# Reading side-chain changes in a minibinder against CPR_1686

The target was the UPF0122 protein CPR_1686 from Clostridium perfringens: MENRFEISMLIDYYGTLLTEKQFNVMTLYYNEDLSLAEIAEINKTSRQAIYDLIKRCSKQLHSYDEKLKLSKKVDKRYRIKEELMAELNKNSNLDEDIKKYIDEKLEEIINA

The starting design was a 73-residue minibinder: SEEENPNDEPETAKKRRLYQRLIRLGSAYLKKYQRRAAIVGPGGEEGKAVQAQIEETEIAIRHWKRKLKALDQ

The site was mostly helical. Target F5 and M9 offered a nonpolar patch, with the acidic E6, D12, E32, D33 and D75 around it. The binder's first helix lay against target residues 3–5 and 31–33, while its second met residues 5–13 and 71–79.

All structures and binding effects described here were predicted by a model, not measured in experiments. Each variant was built on, and compared with, the best design up to that point, called the reference.

## R66I

Binder R66, in the second helix, formed a salt bridge with target D75 and rested against Y78. Isoleucine was predicted to weaken binding, so the starting design remained the reference. I66 still touched target Y78 but could not pair with D75, suggesting that the charge mattered beyond the packing.

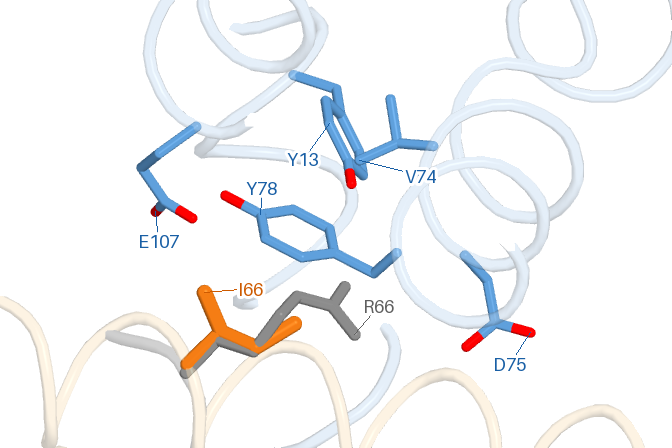
R66I is shown near target Y13, D75 and Y78, with the old side chain gray, the new one orange and target residues blue. Dashes in these pictures mark polar contacts in a single prediction; the description keeps to bonds found in a majority of the models.

## R21L/E55N/R66I

Binder R21 paired with target D33 and hydrogen-bonded to the N31 backbone, close to the like-charged R4. Binder E55 grazed target K72, and R66 engaged target D75 and Y78. Predicted binding was greatly reduced, and the changes were dropped. The model could not place the binder reliably. Removing two salt bridges was a plausible cause, though the individual effects could not be separated.

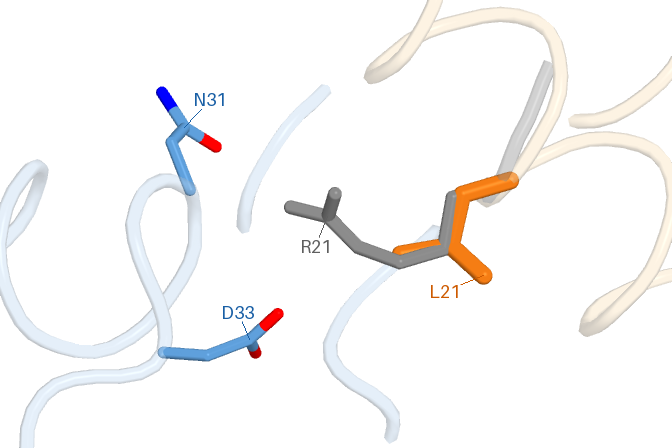
R21L is shown with target N31 and D33, the variant overlaid on the reference pose.

## L22R/H63R/W64Y

Binder L22 lay against target R4 and F5. Binder H63 and W64 together covered target S8, M9, D12 and Y13, hydrogen-bonding to D12, Y13 and the F5 backbone. By the model, this variant was far less likely to bind, and it was set aside. No dependable pose emerged, perhaps because so much packing and hydrogen bonding was disturbed at once.

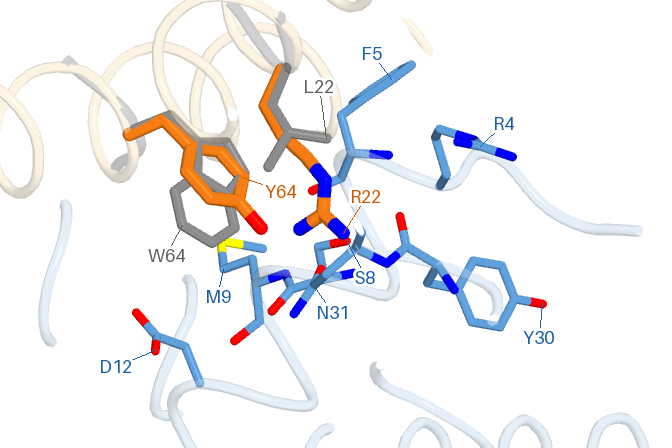
L22R and W64Y are overlaid on the reference pose near target R4, F5, S8, M9 and D12.

## K14R/L22K/A52E

Binder K14 paired with target E32, L22 touched target R4 and F5, and A52 had no steady partner. Predicted binding was essentially unchanged, so the reference stood. R14 preserved the salt bridge, and E52 remained unengaged. K22 touched target F5 and S8 and hydrogen-bonded to S8 and the Y30 backbone, which may have compensated for losing leucine.

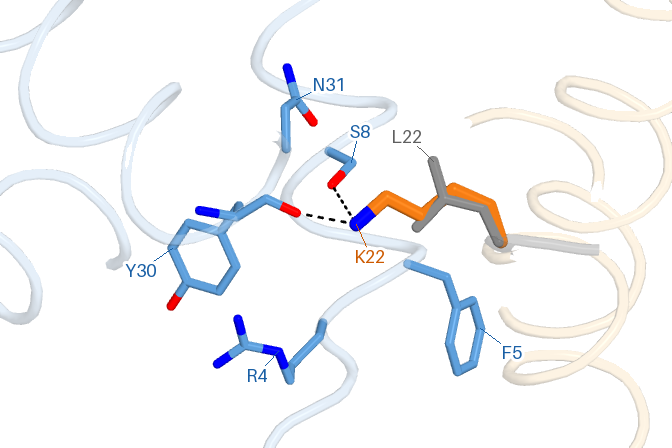
L22K is shown among target R4, F5, S8, Y30 and N31.

## L18Y

In the first helix, binder L18 rested on target N31. Tyrosine was predicted to be neutral and was not adopted. Y18 kept that contact and added hydrogen bonds to target S8 and N31, while binder W64 lost contact with target D12. New hydrogen bonds may have gained little because they replaced bonds to water.

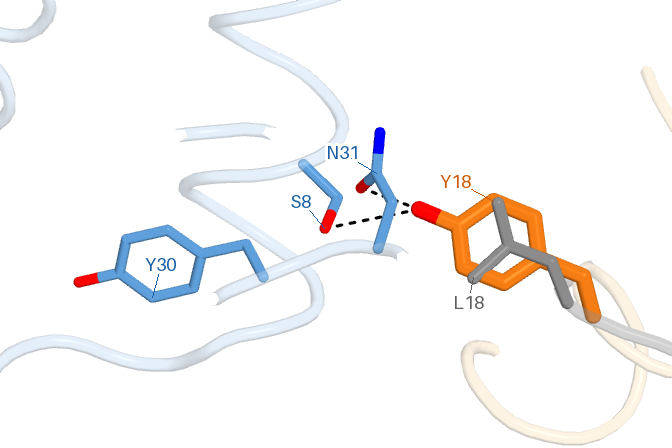
L18Y is shown beside target S8, Y30 and N31.

## I59K

Binder I59 nestled among target M9, S71, K72 and D75. The lysine variant was expected to be a much weaker binder and was discarded. K59 gained a salt bridge to target D75 but lost S71 and K72. The pose also shifted, separating binder K14 from target E32. An extra charge pair apparently could not replace isoleucine's nonpolar fit.

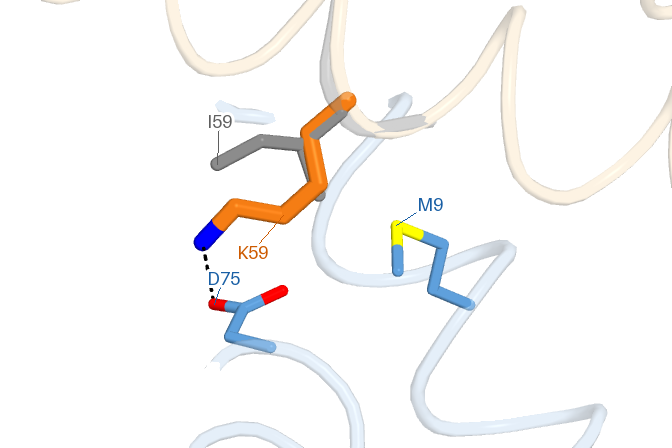
I59K is shown with target M9 and D75, the old binder overlaid on the new pose.

## L18H/Y29L/R66L

Binder L18 touched target N31, Y29 lay over target N3 and F5, and R66 met target D75 and Y78. The combination was predicted to be strongly deleterious and was not kept. Its placement was uncertain. Losing the arginine probably contributed, as with R66I, but the other changes may also have mattered.

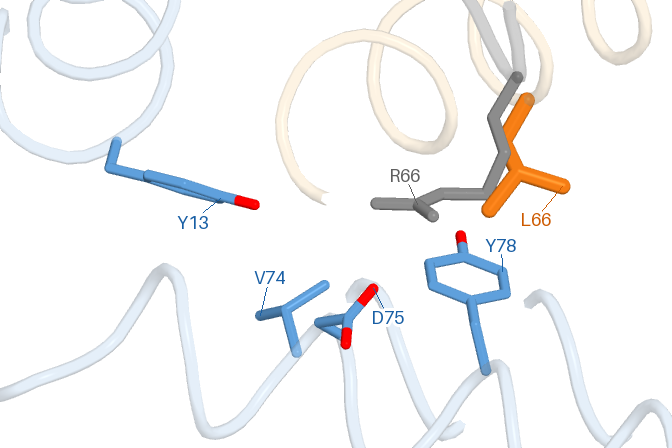
R66L is shown near target Y13, V74, D75 and Y78.

## R62D

Binder R62 formed a salt bridge with target D75 while lying near the positive R79. Aspartate sharply reduced predicted binding, leaving the reference in place. With no trustworthy pose to inspect, the likeliest explanation was that attraction to target D75 had become repulsion.

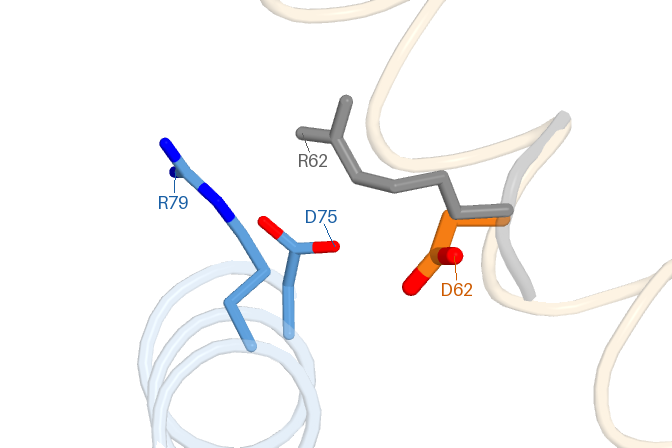
R62D is overlaid on the reference pose beside target D75 and R79.

## I59N

Binder I59, in contact with target M9, S71, K72 and D75, became the similarly sized but polar asparagine. This was predicted to weaken binding greatly and was rejected. N59 made only a hydrogen bond to target S71, and neighboring binder A60 lost target E6 and M9. As with lysine, a polar group seemed poorly suited to this position.

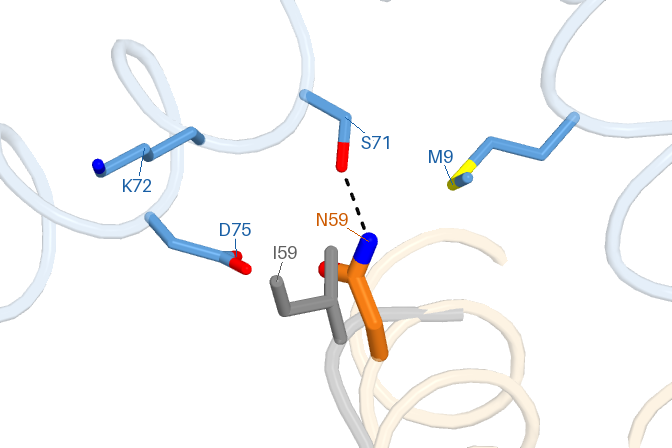
I59N is shown among target M9, S71, K72 and D75.

## A60L

The methyl group of binder A60 sat against target F5, E6 and M9. With leucine, the design was much less likely to bind, by the model, so alanine stayed. No reliable arrangement was found. The helices probably approached too closely here to admit a larger side chain.

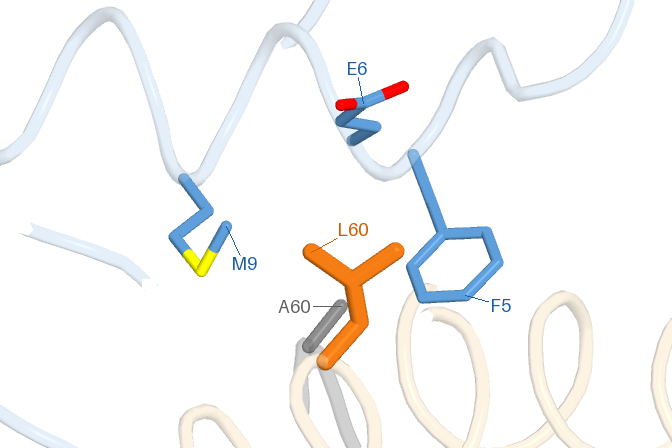
A60L is overlaid on the reference pose against target F5, E6 and M9.

## L22F

Binder L22 reached from the first helix to target R4 and F5. Phenylalanine was predicted to strengthen binding, and this variant became the reference. F22 kept both contacts and added target S8, although binder W64 lost target D12. The broader ring probably covered this surface more fully.

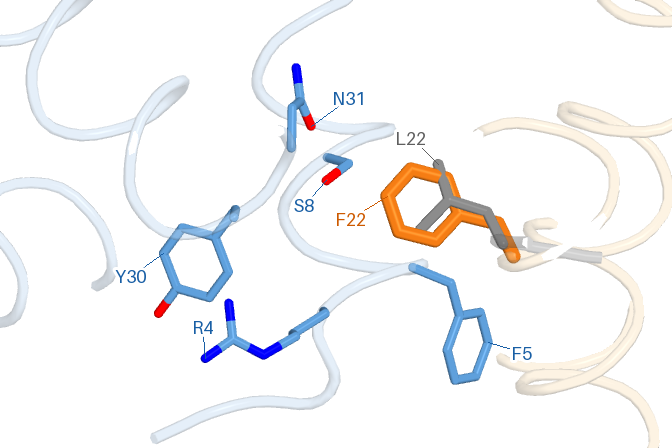
L22F is shown among target R4, F5, S8, Y30 and N31.

## K67Y

Binder K67, late in the second helix, formed a salt bridge with target D12. Predicted binding fell steeply with tyrosine, and the L22F reference was retained. Y67 merely leaned on target D12, and binder H63 no longer packed against that residue. The aspartate appeared to need a positive partner.

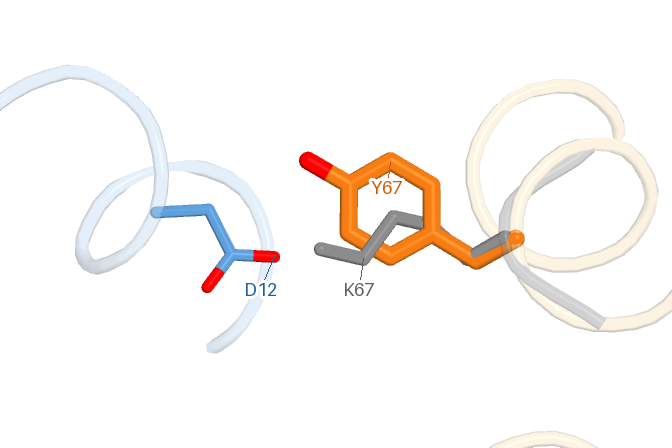
K67Y is shown next to target D12.

## T57R

In the reference, binder T57 touched target F5 and hydrogen-bonded to E6. Arginine was predicted to be highly deleterious and was not carried forward. The model settled on no clear pose. Although the nearby target E6 offered an opposite charge, the long side chain may not have fitted.

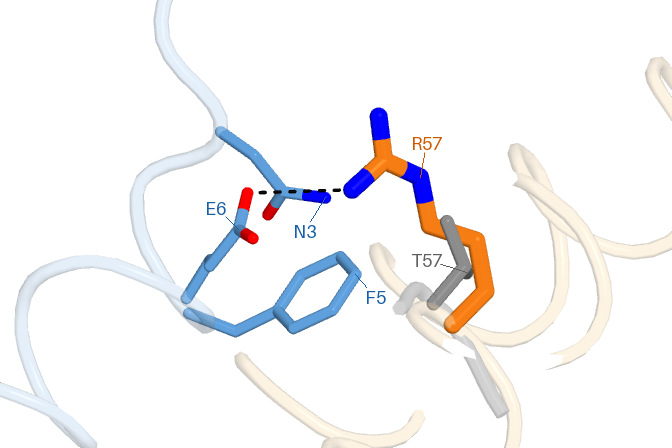
T57R is overlaid on the reference pose near target N3, F5 and E6.

## E56M

Binder E56 held its negative charge close to that of target E6. Methionine improved predicted binding, making L22F/E56M the reference. M56 lay against target E6, which also gained a hydrogen bond from binder Q53, while binder L25 drew back from target F5. Exchanging repulsion for packing was the likely benefit.

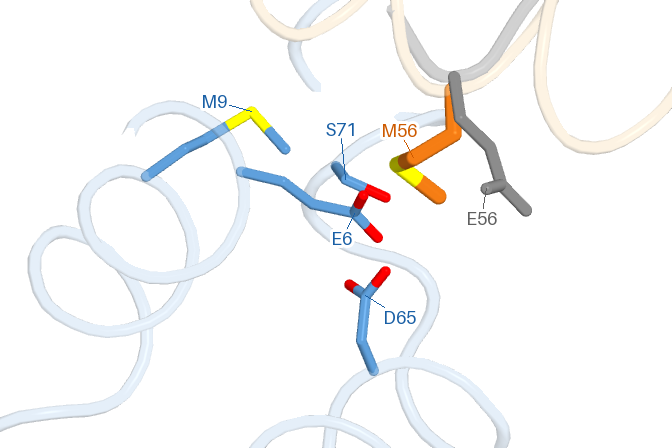
E56M is shown with target E6, M9, D65 and S71.

## T57W

Binder T57 still rested against target F5. The tryptophan variant was expected to be a weaker binder, so threonine remained. W57 spread over target N3, F5 and E6 and hydrogen-bonded to E6, but binder Y33 lost its hydrogen bond to target N3. The contacts did not clearly explain the result, though bulk may again have been costly.

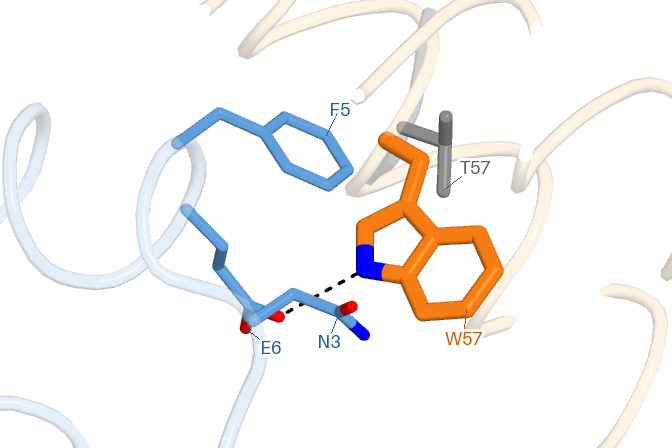
T57W is shown against target N3, F5 and E6.

## E9S/L25E/Y29Q

Binder E9 lay in a loop with no lasting target contact. In the first helix, L25 brushed target F5, and Y29 covered target N3 and F5. Together the changes were predicted to be beneficial, and the variant became the reference. S9 stayed unengaged, E25 only skimmed target R4 and F5, and Q29 kept target F5. Binder Y33 and Q53 lost their hydrogen bonds to the target. These contacts did not account for the gain, and no single change could be credited.

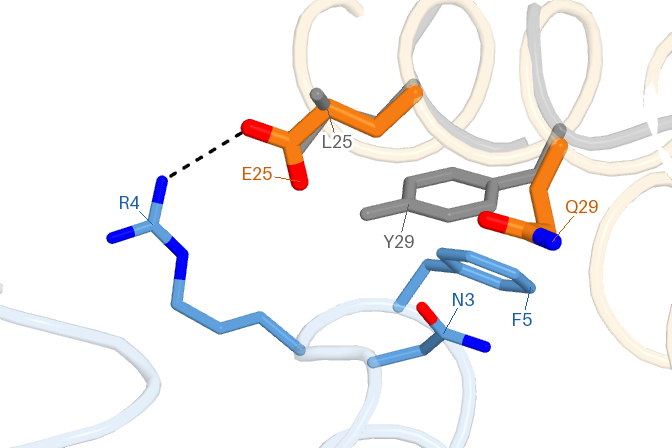
Y29Q and L25E are shown near target N3, R4 and F5.

## E9S/L22F/L25E/Y29Q/E56M

The best design overall carried these five changes and was expected to be a far stronger binder than the start. The model was confident of its interface.

Its sequence was: SEEENPNDSPETAKKRRLYQRFIREGSAQLKKYQRRAAIVGPGGEEGKAVQAQIEMTEIAIRHWKRKLKALDQ

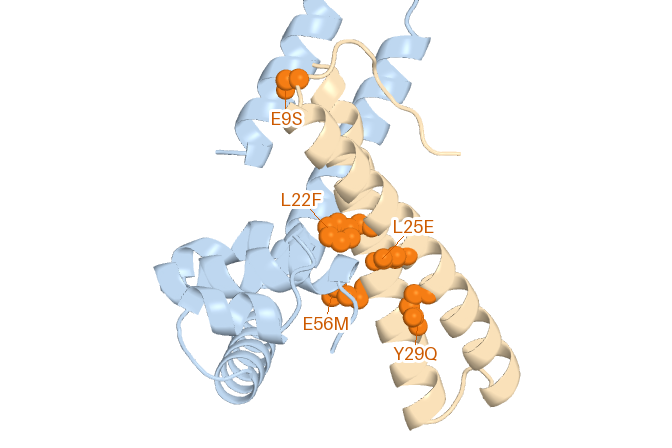
The final complex is shown with the target pale blue, the binder pale orange and side chains that differ from the start as orange spheres.

## What this target wants from a binder

The predictions favored a closely fitted nonpolar core over target F5 and M9, with isoleucine at binder position 59, a small alanine at 60 and a compact threonine at 57. Binder position 22 had room for an aromatic ring, and position 56 did better with uncharged methionine than with glutamate beside target E6. Binder H63 and W64 supplied packing and hydrogen bonds, though neither was changed alone.

Around that core, the model favored positive side chains facing the target's acids, especially binder R62 and R66 at target D75, and binder K67 at target D12. Binder K14 and R21 paired with target E32 and D33, but their contributions were not isolated.

By these predictions, the changes to avoid were removing or reversing the charges at binder positions 62, 66 and 67, putting a polar residue at 59, and adding bulk at 57 or 60. A new hydrogen bond or salt bridge was not in itself enough to improve predicted binding.